# An antibody Fv against a Turicibacter sanguinis protein

An aspartate on one of the target's helices was the most distinctive residue of the site, gathering hydrogen bonds from consecutive residues of the antibody's CDR-H2 loop. The target was a phosphoribulokinase/uridine kinase domain-containing protein from Turicibacter sanguinis, or possibly one domain of it. None of these antibodies was made or assayed; structures and outcomes alike were computed.

Target sequence: MKLSNQTLVNSIPVLSKLNQLELPVKVAFILAKNIKEVDQSLGSYNETRNKLLRQYAEKDEQGMPKADEMGNIIFKEGCHEKWMEEIRELLELKVNLKIEPISTHDLFKAEISISPSELEKIEFMIKG

Starting Fv: VH: QITLKESGPTLVKPTQTLTLTCTVSGFDLYQYEVHWIRQPPGKALEWLGVIFLVGSKDYNAAFMSRLTITKDNSKNQVVLTMNNMDPVDTATYYCAREDFVLGALDYWGQGTLVTVSS VL: DIQMTQSPSSLSASVGDRVTITCKASQDIDSGLAWYQQKPGKAPKLLIYDASNRLTGVPDRFSGSGYGTDFTFTISSLQPEDIATYFCQQYYSSERTFGQGTKLEIK

Predicted starting complex, target first:
Amino acid sequence: MKLSNQTLVNSIPVLSKLNQLELPVKVAFILAKNIKEVDQSLGSYNETRNKLLRQYAEKDEQGMPKADEMGNIIFKEGCHEKWMEEIRELLELKVNLKIEPISTHDLFKAEISISPSELEKIEFMIKG
Amino acid sequence: QITLKESGPTLVKPTQTLTLTCTVSGFDLYQYEVHWIRQPPGKALEWLGVIFLVGSKDYNAAFMSRLTITKDNSKNQVVLTMNNMDPVDTATYYCAREDFVLGALDYWGQGTLVTVSS
Amino acid sequence: DIQMTQSPSSLSASVGDRVTITCKASQDIDSGLAWYQQKPGKAPKLLIYDASNRLTGVPDRFSGSGYGTDFTFTISSLQPEDIATYFCQQYYSSERTFGQGTKLEIK
């Protein structure tokens, strides 16, 4: 299954929420496998993102990307637009994941509460 | 401004369950992985486990039967639960952040000493 | 798991001395190794990652080298503030392992 890094990043809060729930064994098993696939792919994305931050961000005394008091990254002069272009390209890049779909029947049996917008963020792993 | 802080009980009786909370600030648990490490007094560091961005986990095989790591990204918390504590589990417990580019643990909490005794 | 054997277990040296600590992995870990400094009563502090890359702000008297199974950490000219225990750690595998540590003292 080919998914953009943006899709994976958008799924993080919902998958994190589902991962905290007690679920039927079949759903829990499939979800655990899919979460490992997503976490592995996010590792590669995050590594590339952090390299770009080190290239374009100003650095603090420990050599880490510098942020202002609101948590916004402070970029080197002329680098913010370059950062924005490269991170956009990275987020649009598609990667291949081994995702086992979870059936809607099995999800309904799990009796979980999830909003329509949350469901949309994980629809790539739902069938039916 | 990046901080991690361990909190929880400092004294636990044998067979009891230990629960420690790592509260983080200055970074996002959606973007950085958190590890738990312990150090028995005067001894080497022992890696306990890691929780990844979505919430998958890897544990030290020696502890995996009684160890659980969870997190709540909205609360900036990573929680360690260790069942069936024994006096040999007396140690300072640390949480630490992994910078994925570095591959190493770049920020550590101050640690909390947990004593297990009758 | 990957065992890290660190030597010596303790070391006493004078200010200005060159100090060398070694770490040996039980299997090939490429360059997936870090060095930490831990002062008494404090958490470890990362000094070197990827075997040889010094963090910004770490004094240049600290260095690391090695690849595969044999790694070396060096302090080129020991300073009084360098009293600490030093640990290697492999992160080639998901299960991290630490060396036993080297306690460094000034004589």
């Amino acid at each position: 299954m080919k998914l953009s890094n943006q899709t994976l990043v958008n799924s993080i809060p919902v998958l994190s929420k589902l991962n905290q729930l007690e679920l039927p064994v079949k759903v829990a098993f499939i979800l655990a496998k899919n979460i490992k696939e997503v976490d592995q792919s996010l590792g590669s994305y995050n590594e590339t993102r952090n390299k770009l931050l080190r290239q374009y961000a100003e650095k603090d005394e420990q050599g880490m990307p510098k942020a202002d008091e609101m948590g916004n990254i402070i970029f080197k002069e002329g680098c913010h637009e370059k950062w924005m272009e490269e991170i956009r390209e990275l987020l649009e890049l598609k990667v291949n994941l081994k995702i086992e779909p979870i059936s809607t029947h099995d999800l309904f049996k799990a009796e979980i509460s999830i909003s329509p917008s949350e469901l949309e963020k994980i629809e790539f792993m739902i069938k039916g | 401004q990046i901080t991690l802080k361990e909190s929880g009980p400092t004294l636990v009786k044998p067979t009891q369950t230990l629960t420690l909370t790592c509260t983080v600030s200055g970074f996002d648990l959606y973007q950085y992985e958190v590890h738990w490490i312990r150090q028995p007094p005067g001894k080497a560091l022992e890696w306990l486990g890691v929780i990844f961005l979505v919430g998958s986990k890897d544990y030290n095989a020696a502890f995996m039967s009684r160890l659980t790591i969870t997190k709540d990204n909205s609360k900036n918390q990573v929680v360690l639960t260790m069942n069936n504590m024994d006096p040999v589990d007396t140690a300072t417990y640390y949480c630490a952040r992994e910078d994925f580019v570095l591959g190493a643990l770049d920020y550590w909490g101050q640690g909390t000493l947990v004593t297990v005794s009758s | 798991d990957i065992q890290m054997t660190q030597s010596p277990s303790s070391l006493s040296a004078s200010v200005g001395d060159r100090v060398t600590i070694t770490c040996k992995a039980s299997q090939d870990i490429d360059s997936g190794l870090a060095w930490y400094q831990q002062k008494p009563g404090k958490a470890p502090k990362l000094l070197i990652y990827d075997a040889s890359n010094r963090l910004t702000g770490v004094p240049d008297r600290f260095s690391g080298s090695g690849y595969g199974t044999d790694f070396t950490f060096t302090i080129s000219s020991l300073q009084p503030e360098d009293i600490a225990t030093y640990f290697c750690q492999q992160y080639y595998s998901s299960e991290r392992t630490f060396g036993q540590g080297t306690k460094l003292e000034i004589k």

Numbering runs sequentially along each chain, not by an antibody scheme. Binder residues are marked VH or VL, and all others belong to the target.

At the outset, VH Phe52 through VH Ser56 surrounded that aspartate, Asp39. CDR-H1 rested on Ile12 and Pro13, CDR-H3 lay along the helix from Gly43 to Arg54, and VL Thr56 met a loop at Gly63. Each variant was built on the best design so far, the working design, and compared with it.

1. VH Leu53 to Ile with VH Ser56 to Glu scored far below the starting design. Both original residues had hydrogen-bonded to Asp39, and the leucine had leaned on Leu42. The variant could not be placed reliably, but replacing a hydroxyl with a carboxylate beside Asp39 plausibly turned a hydrogen bond into repulsion.

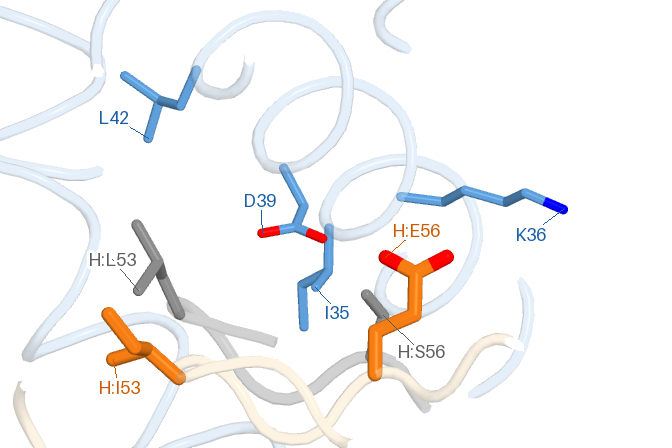
VH Leu53 to Ile and VH Ser56 to Glu near Asp39 and Leu42, with old side chains gray, new ones orange and target residues blue. Each close-up shows one of several predicted models, with close polar atoms joined by dashes; the description keeps to bonds found in a majority of the models.

2. With VH Asp99 to Pro and VL Thr56 to Lys, predicted affinity fell steeply. The aspartate had formed a salt bridge with Arg54, and the threonine had touched Gly63. No dependable model of the complex emerged. Proline cannot supply that bridge and may also have distorted CDR-H3, though the lysine could have shared the blame.

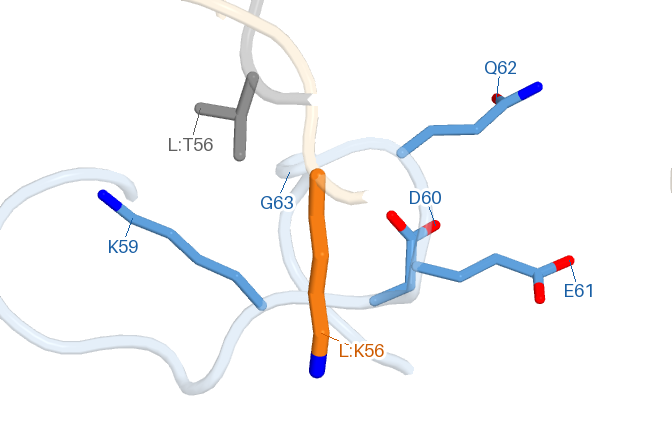
VL Thr56 to Lys beside the target loop from Lys59 to Gly63.

3. VH Tyr30 to Phe and VH Glu98 to Leu raised predicted affinity, and this variant became the working design. Phenylalanine sat on Ile12 and Pro13 as tyrosine had, while neither residue at VH 98 held a steady contact with the target. VH Gln31 lost its backbone hydrogen bond to Asn46. A less polar ring may have suited the nonpolar patch, or leucine may have helped the loop internally; the contacts did not settle it.

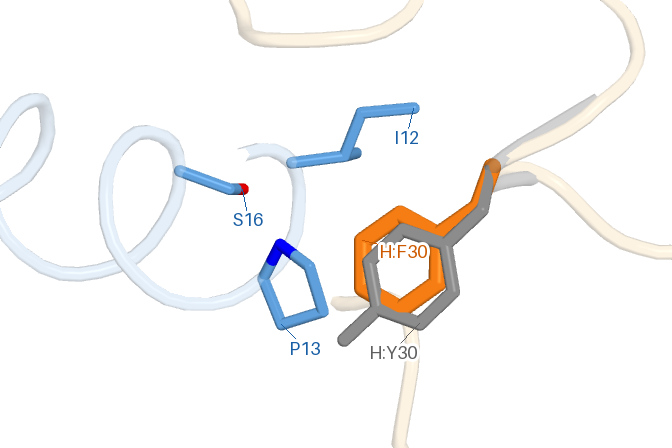
VH Tyr30 to Phe with Ile12, Pro13 and Ser16.

4. The variant carrying VH Tyr32 to Phe and VH Leu53 to Tyr scored below the working design. Either ring at VH 32 merely grazed Asn50. VH Tyr53 kept the backbone bond to Asp39 and spread beyond Leu42 onto Asp39, Gly43 and Asn46, while VH Tyr107 left Gln62. The bulkier residue may have shifted how the Fv sat, offsetting its broader contact.

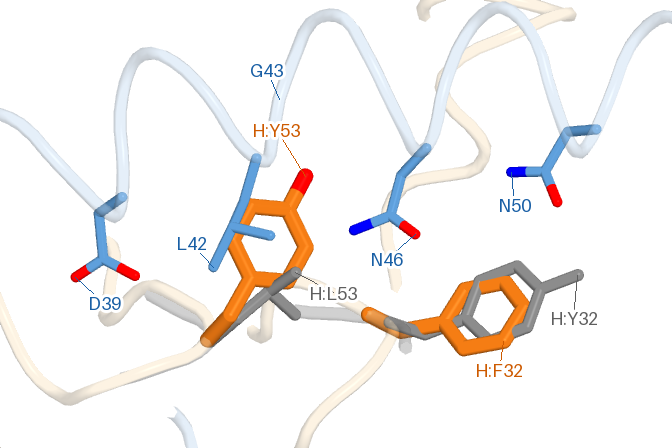
VH Tyr32 to Phe and VH Leu53 to Tyr with Asp39, Leu42, Asn46 and Asn50.

5. After VH Val101 to Tyr and VH Leu102 to Phe, predicted affinity rose sharply, and both were carried forward. The valine had contacted Asn50, Lys51 and Arg54. Tyrosine retained Asn50 and Lys51, and phenylalanine lay against Arg54, which leucine had only brushed. VH Phe100 gained a backbone hydrogen bond to Asn50, although VH Lys71 lost its own to Gln20. Aromatic rings pack well against lysine and arginine side chains, which probably helped the pair.

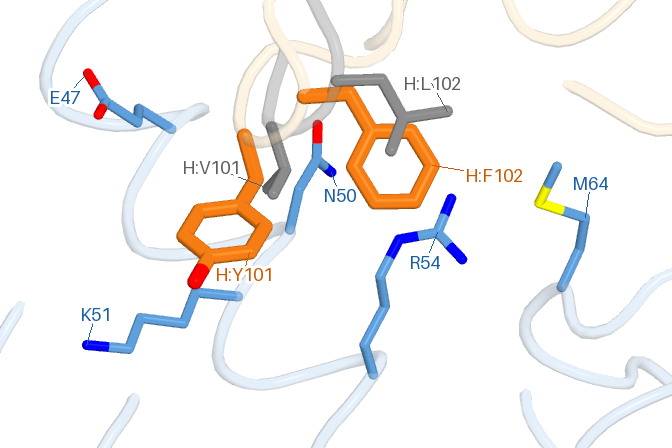
VH Val101 to Tyr and VH Leu102 to Phe near Asn50, Lys51 and Arg54.

6. VH Ser56 to Gly plus VH Tyr101 to Thr scored far below the new working design. Glycine preserved the backbone bond to Asp39 but gave up the hydroxyl's, and VH Gly55 also released Asp39. Threonine hydrogen-bonded to the backbone of Glu47 and Lys51 and still touched Lys51, but no longer covered Asn50. That asparagine gained a hydrogen bond from VH Asp99 and lost the one with VH Phe100. The new bonds apparently could not make up for the losses.

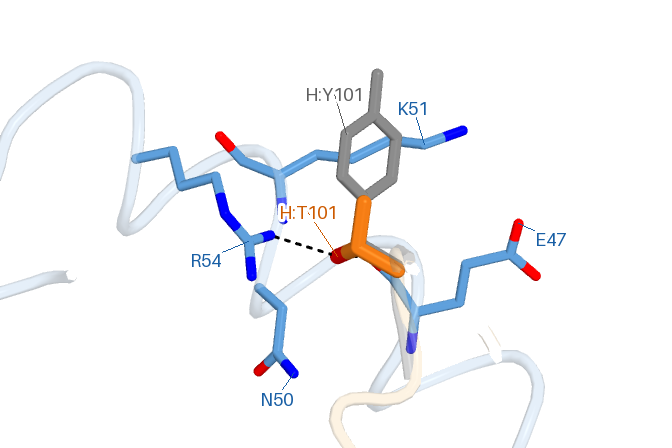
VH Tyr101 to Thr with Glu47, Asn50, Lys51 and Arg54.

7. VH Leu53 to Ile, paired with VH Phe100 to Trp, lowered predicted affinity. Isoleucine kept Asp39 and Leu42 and reached Ile12, which VH Val54 relinquished. Tryptophan covered Gly43, Asn46 and Glu47 as phenylalanine had, but without the backbone bond to Asn50. VH Lys71 regained Gln20, yet the larger ring seemed to buy nothing.

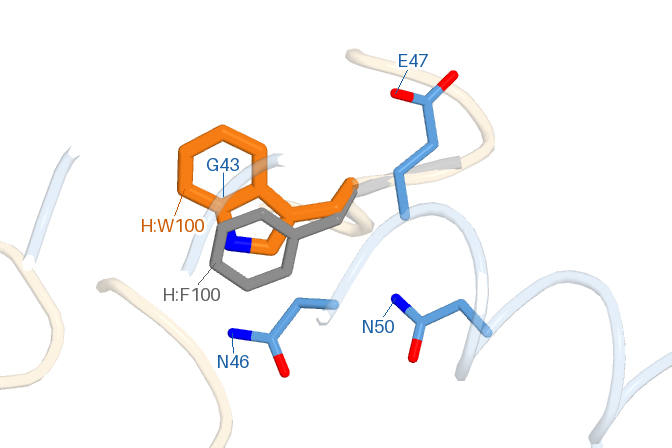
VH Phe100 to Trp beside Gly43, Asn46, Glu47 and Asn50.

8. VH Phe52 to Arg and VH Asp99 to Glu together scored above the working design and were both kept. Arginine took over the packing against Asp39, where its positive charge may have helped, although no salt bridge was seen. Glutamate stayed against Asn50 and hydrogen-bonded to it, giving up the salt bridge to Arg54. Elsewhere, VH Ser56 settled against Asp39, VH Tyr101 reached Arg54 and VH Lys71 bonded to Gln20. In exchange, VH Val54 lost its bond to Ser16, and VH Phe100 lost Glu47 and Asn50. Neither mutation could be credited alone.

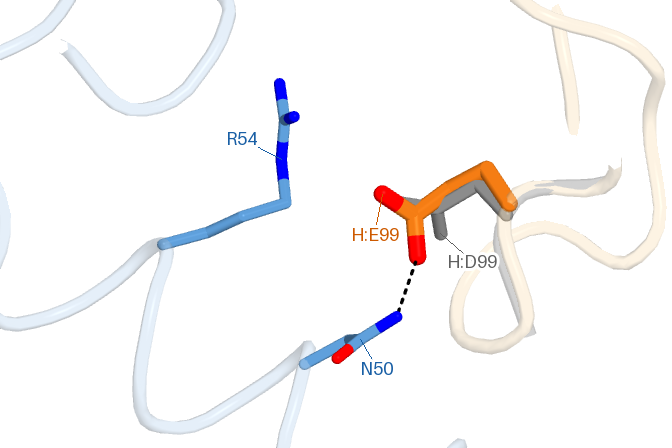
VH Asp99 to Glu with Asn50 and Arg54.

9. On changing VH Phe30 to Tyr and VH Tyr32 to Glu, predicted affinity fell. The ring at VH 30 remained on Ile12 and Pro13. VH Tyr32 had skimmed the target's Arg49, Asn50 and Leu53, whereas glutamate found no lasting partner. VH Glu99 stopped packing against Asn50, though VH Leu53 gained a backbone bond to Ser16. Added polarity in CDR-H1 may have been the cost.

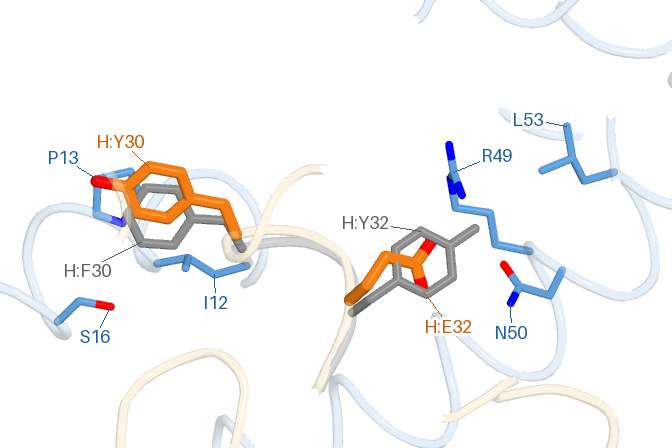
VH Phe30 to Tyr and VH Tyr32 to Glu with the target's Ile12, Pro13, Arg49, Asn50 and Leu53.

10. VH Arg52 to Tyr with VH Phe102 to Leu brought a large fall in predicted affinity. Tyrosine still lay on Asp39, but leucine let go of Arg54. Packing also loosened between VH Ser56 and Asp39, and between VH Glu99 and Asn50. Losing the charge, the ring over Arg54, or both could have accounted for it.

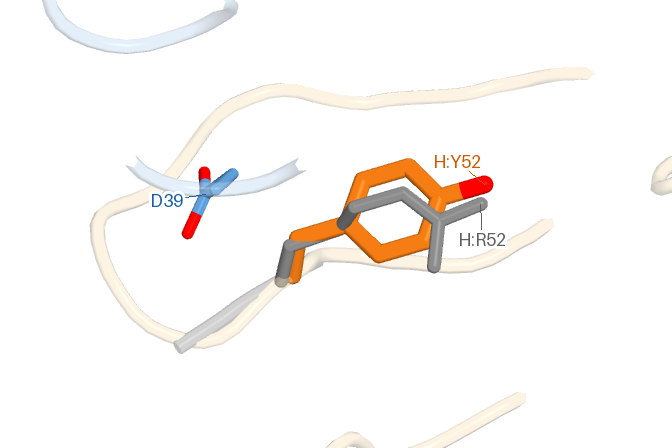
VH Arg52 to Tyr beside Asp39.

11. Combining VH Arg52 to Tyr with VH Tyr101 to Lys left the variant scoring far below the working design. The original residues had rested on Asp39 and on Asn50, Lys51 and Arg54, respectively; the new arrangement was too uncertain to read. A lysine facing Lys51 and Arg54 would probably have been repelled.

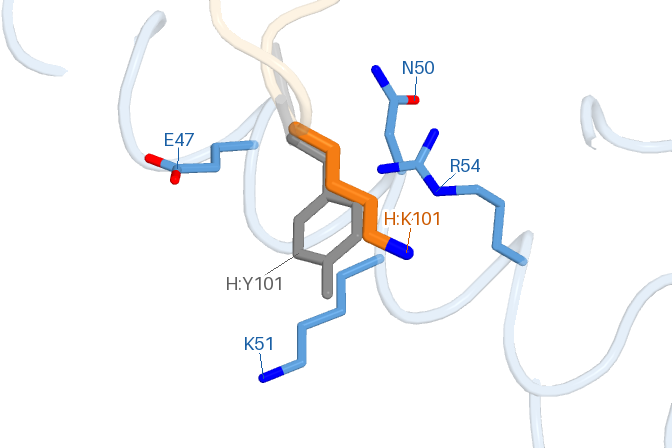
VH Tyr101 to Lys near Glu47, Asn50, Lys51 and Arg54.

12. With VH Leu53 to Gln and VH Tyr101 to Asp, predicted affinity declined. Glutamine kept the backbone bond to Asp39 but traded Leu42 for a hydrogen bond to Asn46. Aspartate stayed on Asn50 and Lys51 and formed a salt bridge with Arg54. VH Phe100 recovered Glu47, while VH Glu99 lost its packing on Asn50. Polar groups must shed water to pair, and here they may not have repaid the lost nonpolar contact.

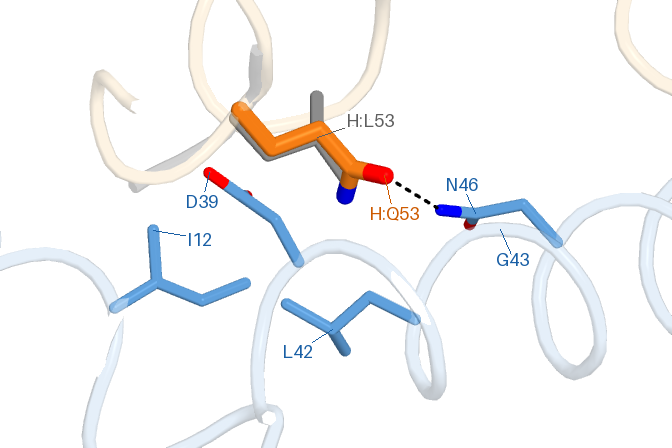
VH Leu53 to Gln with Asp39, Leu42 and Asn46.

13. VH Ser56 to Asn and VH Phe100 to Leu sent predicted affinity far down. Serine had touched Lys36 and hydrogen-bonded to Asp39, and phenylalanine had covered Gly43 and Asn46. No trustworthy placement was found, so any reason was tentative: asparagine may have crowded Asp39, or leucine may have fitted poorly over the flat surface at Gly43.

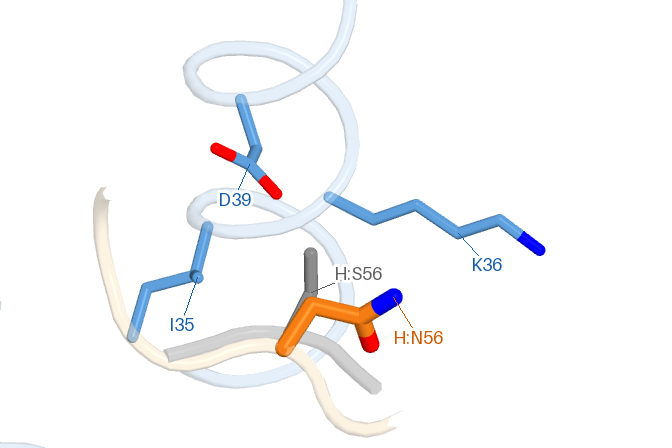
VH Ser56 to Asn beside Ile35, Lys36 and Asp39.

14. VH Phe30 to Tyr alongside VH Phe100 to Leu also scored far below the working design. The model was too uncertain to show whether the contacts with Ile12, Pro13, Gly43 and Asn46 survived. Sharing VH Leu100 with the previous variant made that mutation a suspect, but it was never tried alone.

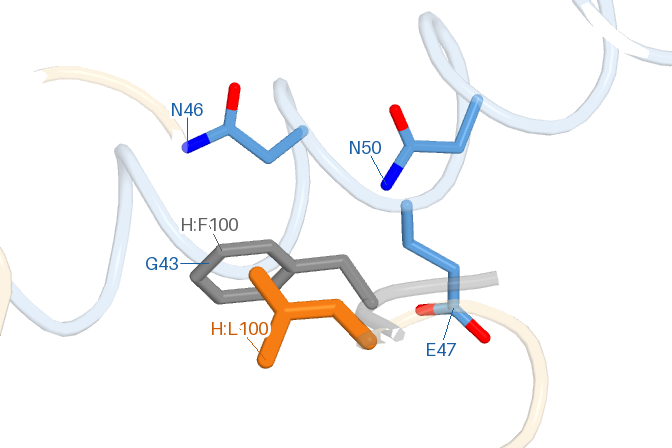
VH Phe100 to Leu with Gly43, Asn46, Glu47 and Asn50.

15. For VH Val54 to Met with VH Gly55 to Asn, predicted affinity fell heavily. Methionine kept valine's packing on Ile12, Leu15, Ile35 and Asp39, added Val38 and Leu42, and made a backbone bond to Asn19. Asparagine retained Asn19, hydrogen-bonded to Ser16 and touched Gln20. However, the backbone bonds from VH 53 through VH 56 to Asp39 all vanished, and VH Leu53 left Leu42. The larger side chains probably pushed the loop out of register.

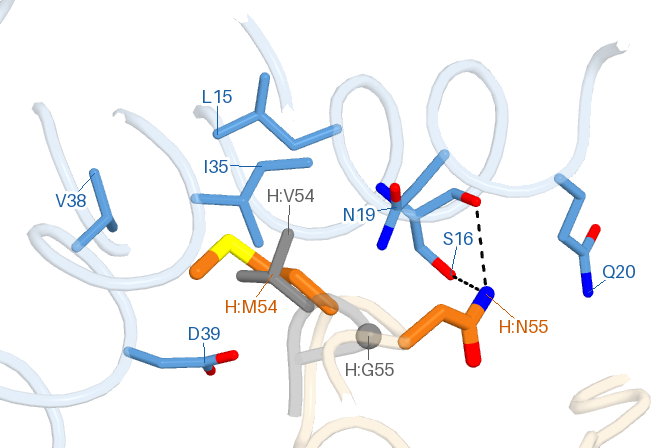
VH Val54 to Met and VH Gly55 to Asn with Leu15, Ser16, Asn19, Gln20 and Asp39.

The best design overall was variant 8, which scored far above the start and had a confidently predicted interface. It carried VH Phe30, VH Arg52, VH Leu98, VH Glu99, VH Tyr101 and VH Phe102.

Final Fv: VH: QITLKESGPTLVKPTQTLTLTCTVSGFDLFQYEVHWIRQPPGKALEWLGVIRLVGSKDYNAAFMSRLTITKDNSKNQVVLTMNNMDPVDTATYYCARLEFYFGALDYWGQGTLVTVSS VL: DIQMTQSPSSLSASVGDRVTITCKASQDIDSGLAWYQQKPGKAPKLLIYDASNRLTGVPDRFSGSGYGTDFTFTISSLQPEDIATYFCQQYYSSERTFGQGTKLEIK

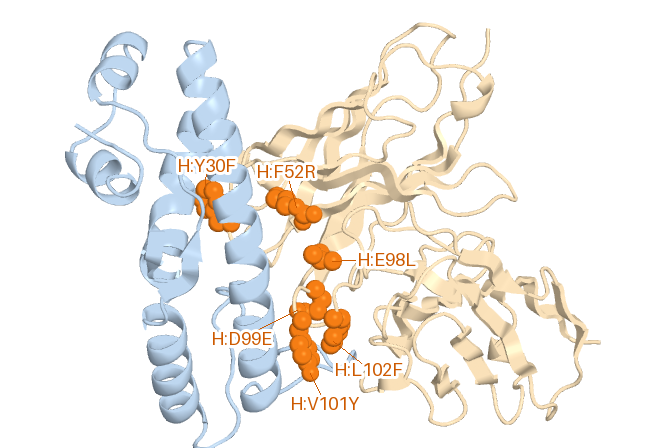
The whole final complex, with the target pale blue, the binder pale orange and side chains that differ from the start as orange spheres.

Because mutations came in pairs, preferences at single positions remained inferences. The predictions favored a compact CDR-H2 that kept its hydrogen bonds to Asp39: nonpolar VH Leu53 and VH Val54, small VH Gly55 and VH Ser56, and positive VH Arg52 alongside. In CDR-H3 they favored aromatic rings, with VH Phe100 over Gly43 and Asn46, VH Tyr101 on Asn50 and Lys51, and VH Phe102 on Arg54, joined by VH Glu99 bonding to Asn50. VH Phe30 suited the nonpolar patch at Ile12 and Pro13. They disfavored extra bulk at VH 53 through VH 56, like charges facing Asp39 or Lys51 and Arg54, proline at VH 99, and nonaromatic replacements for the CDR-H3 rings, even when these brought new polar contacts.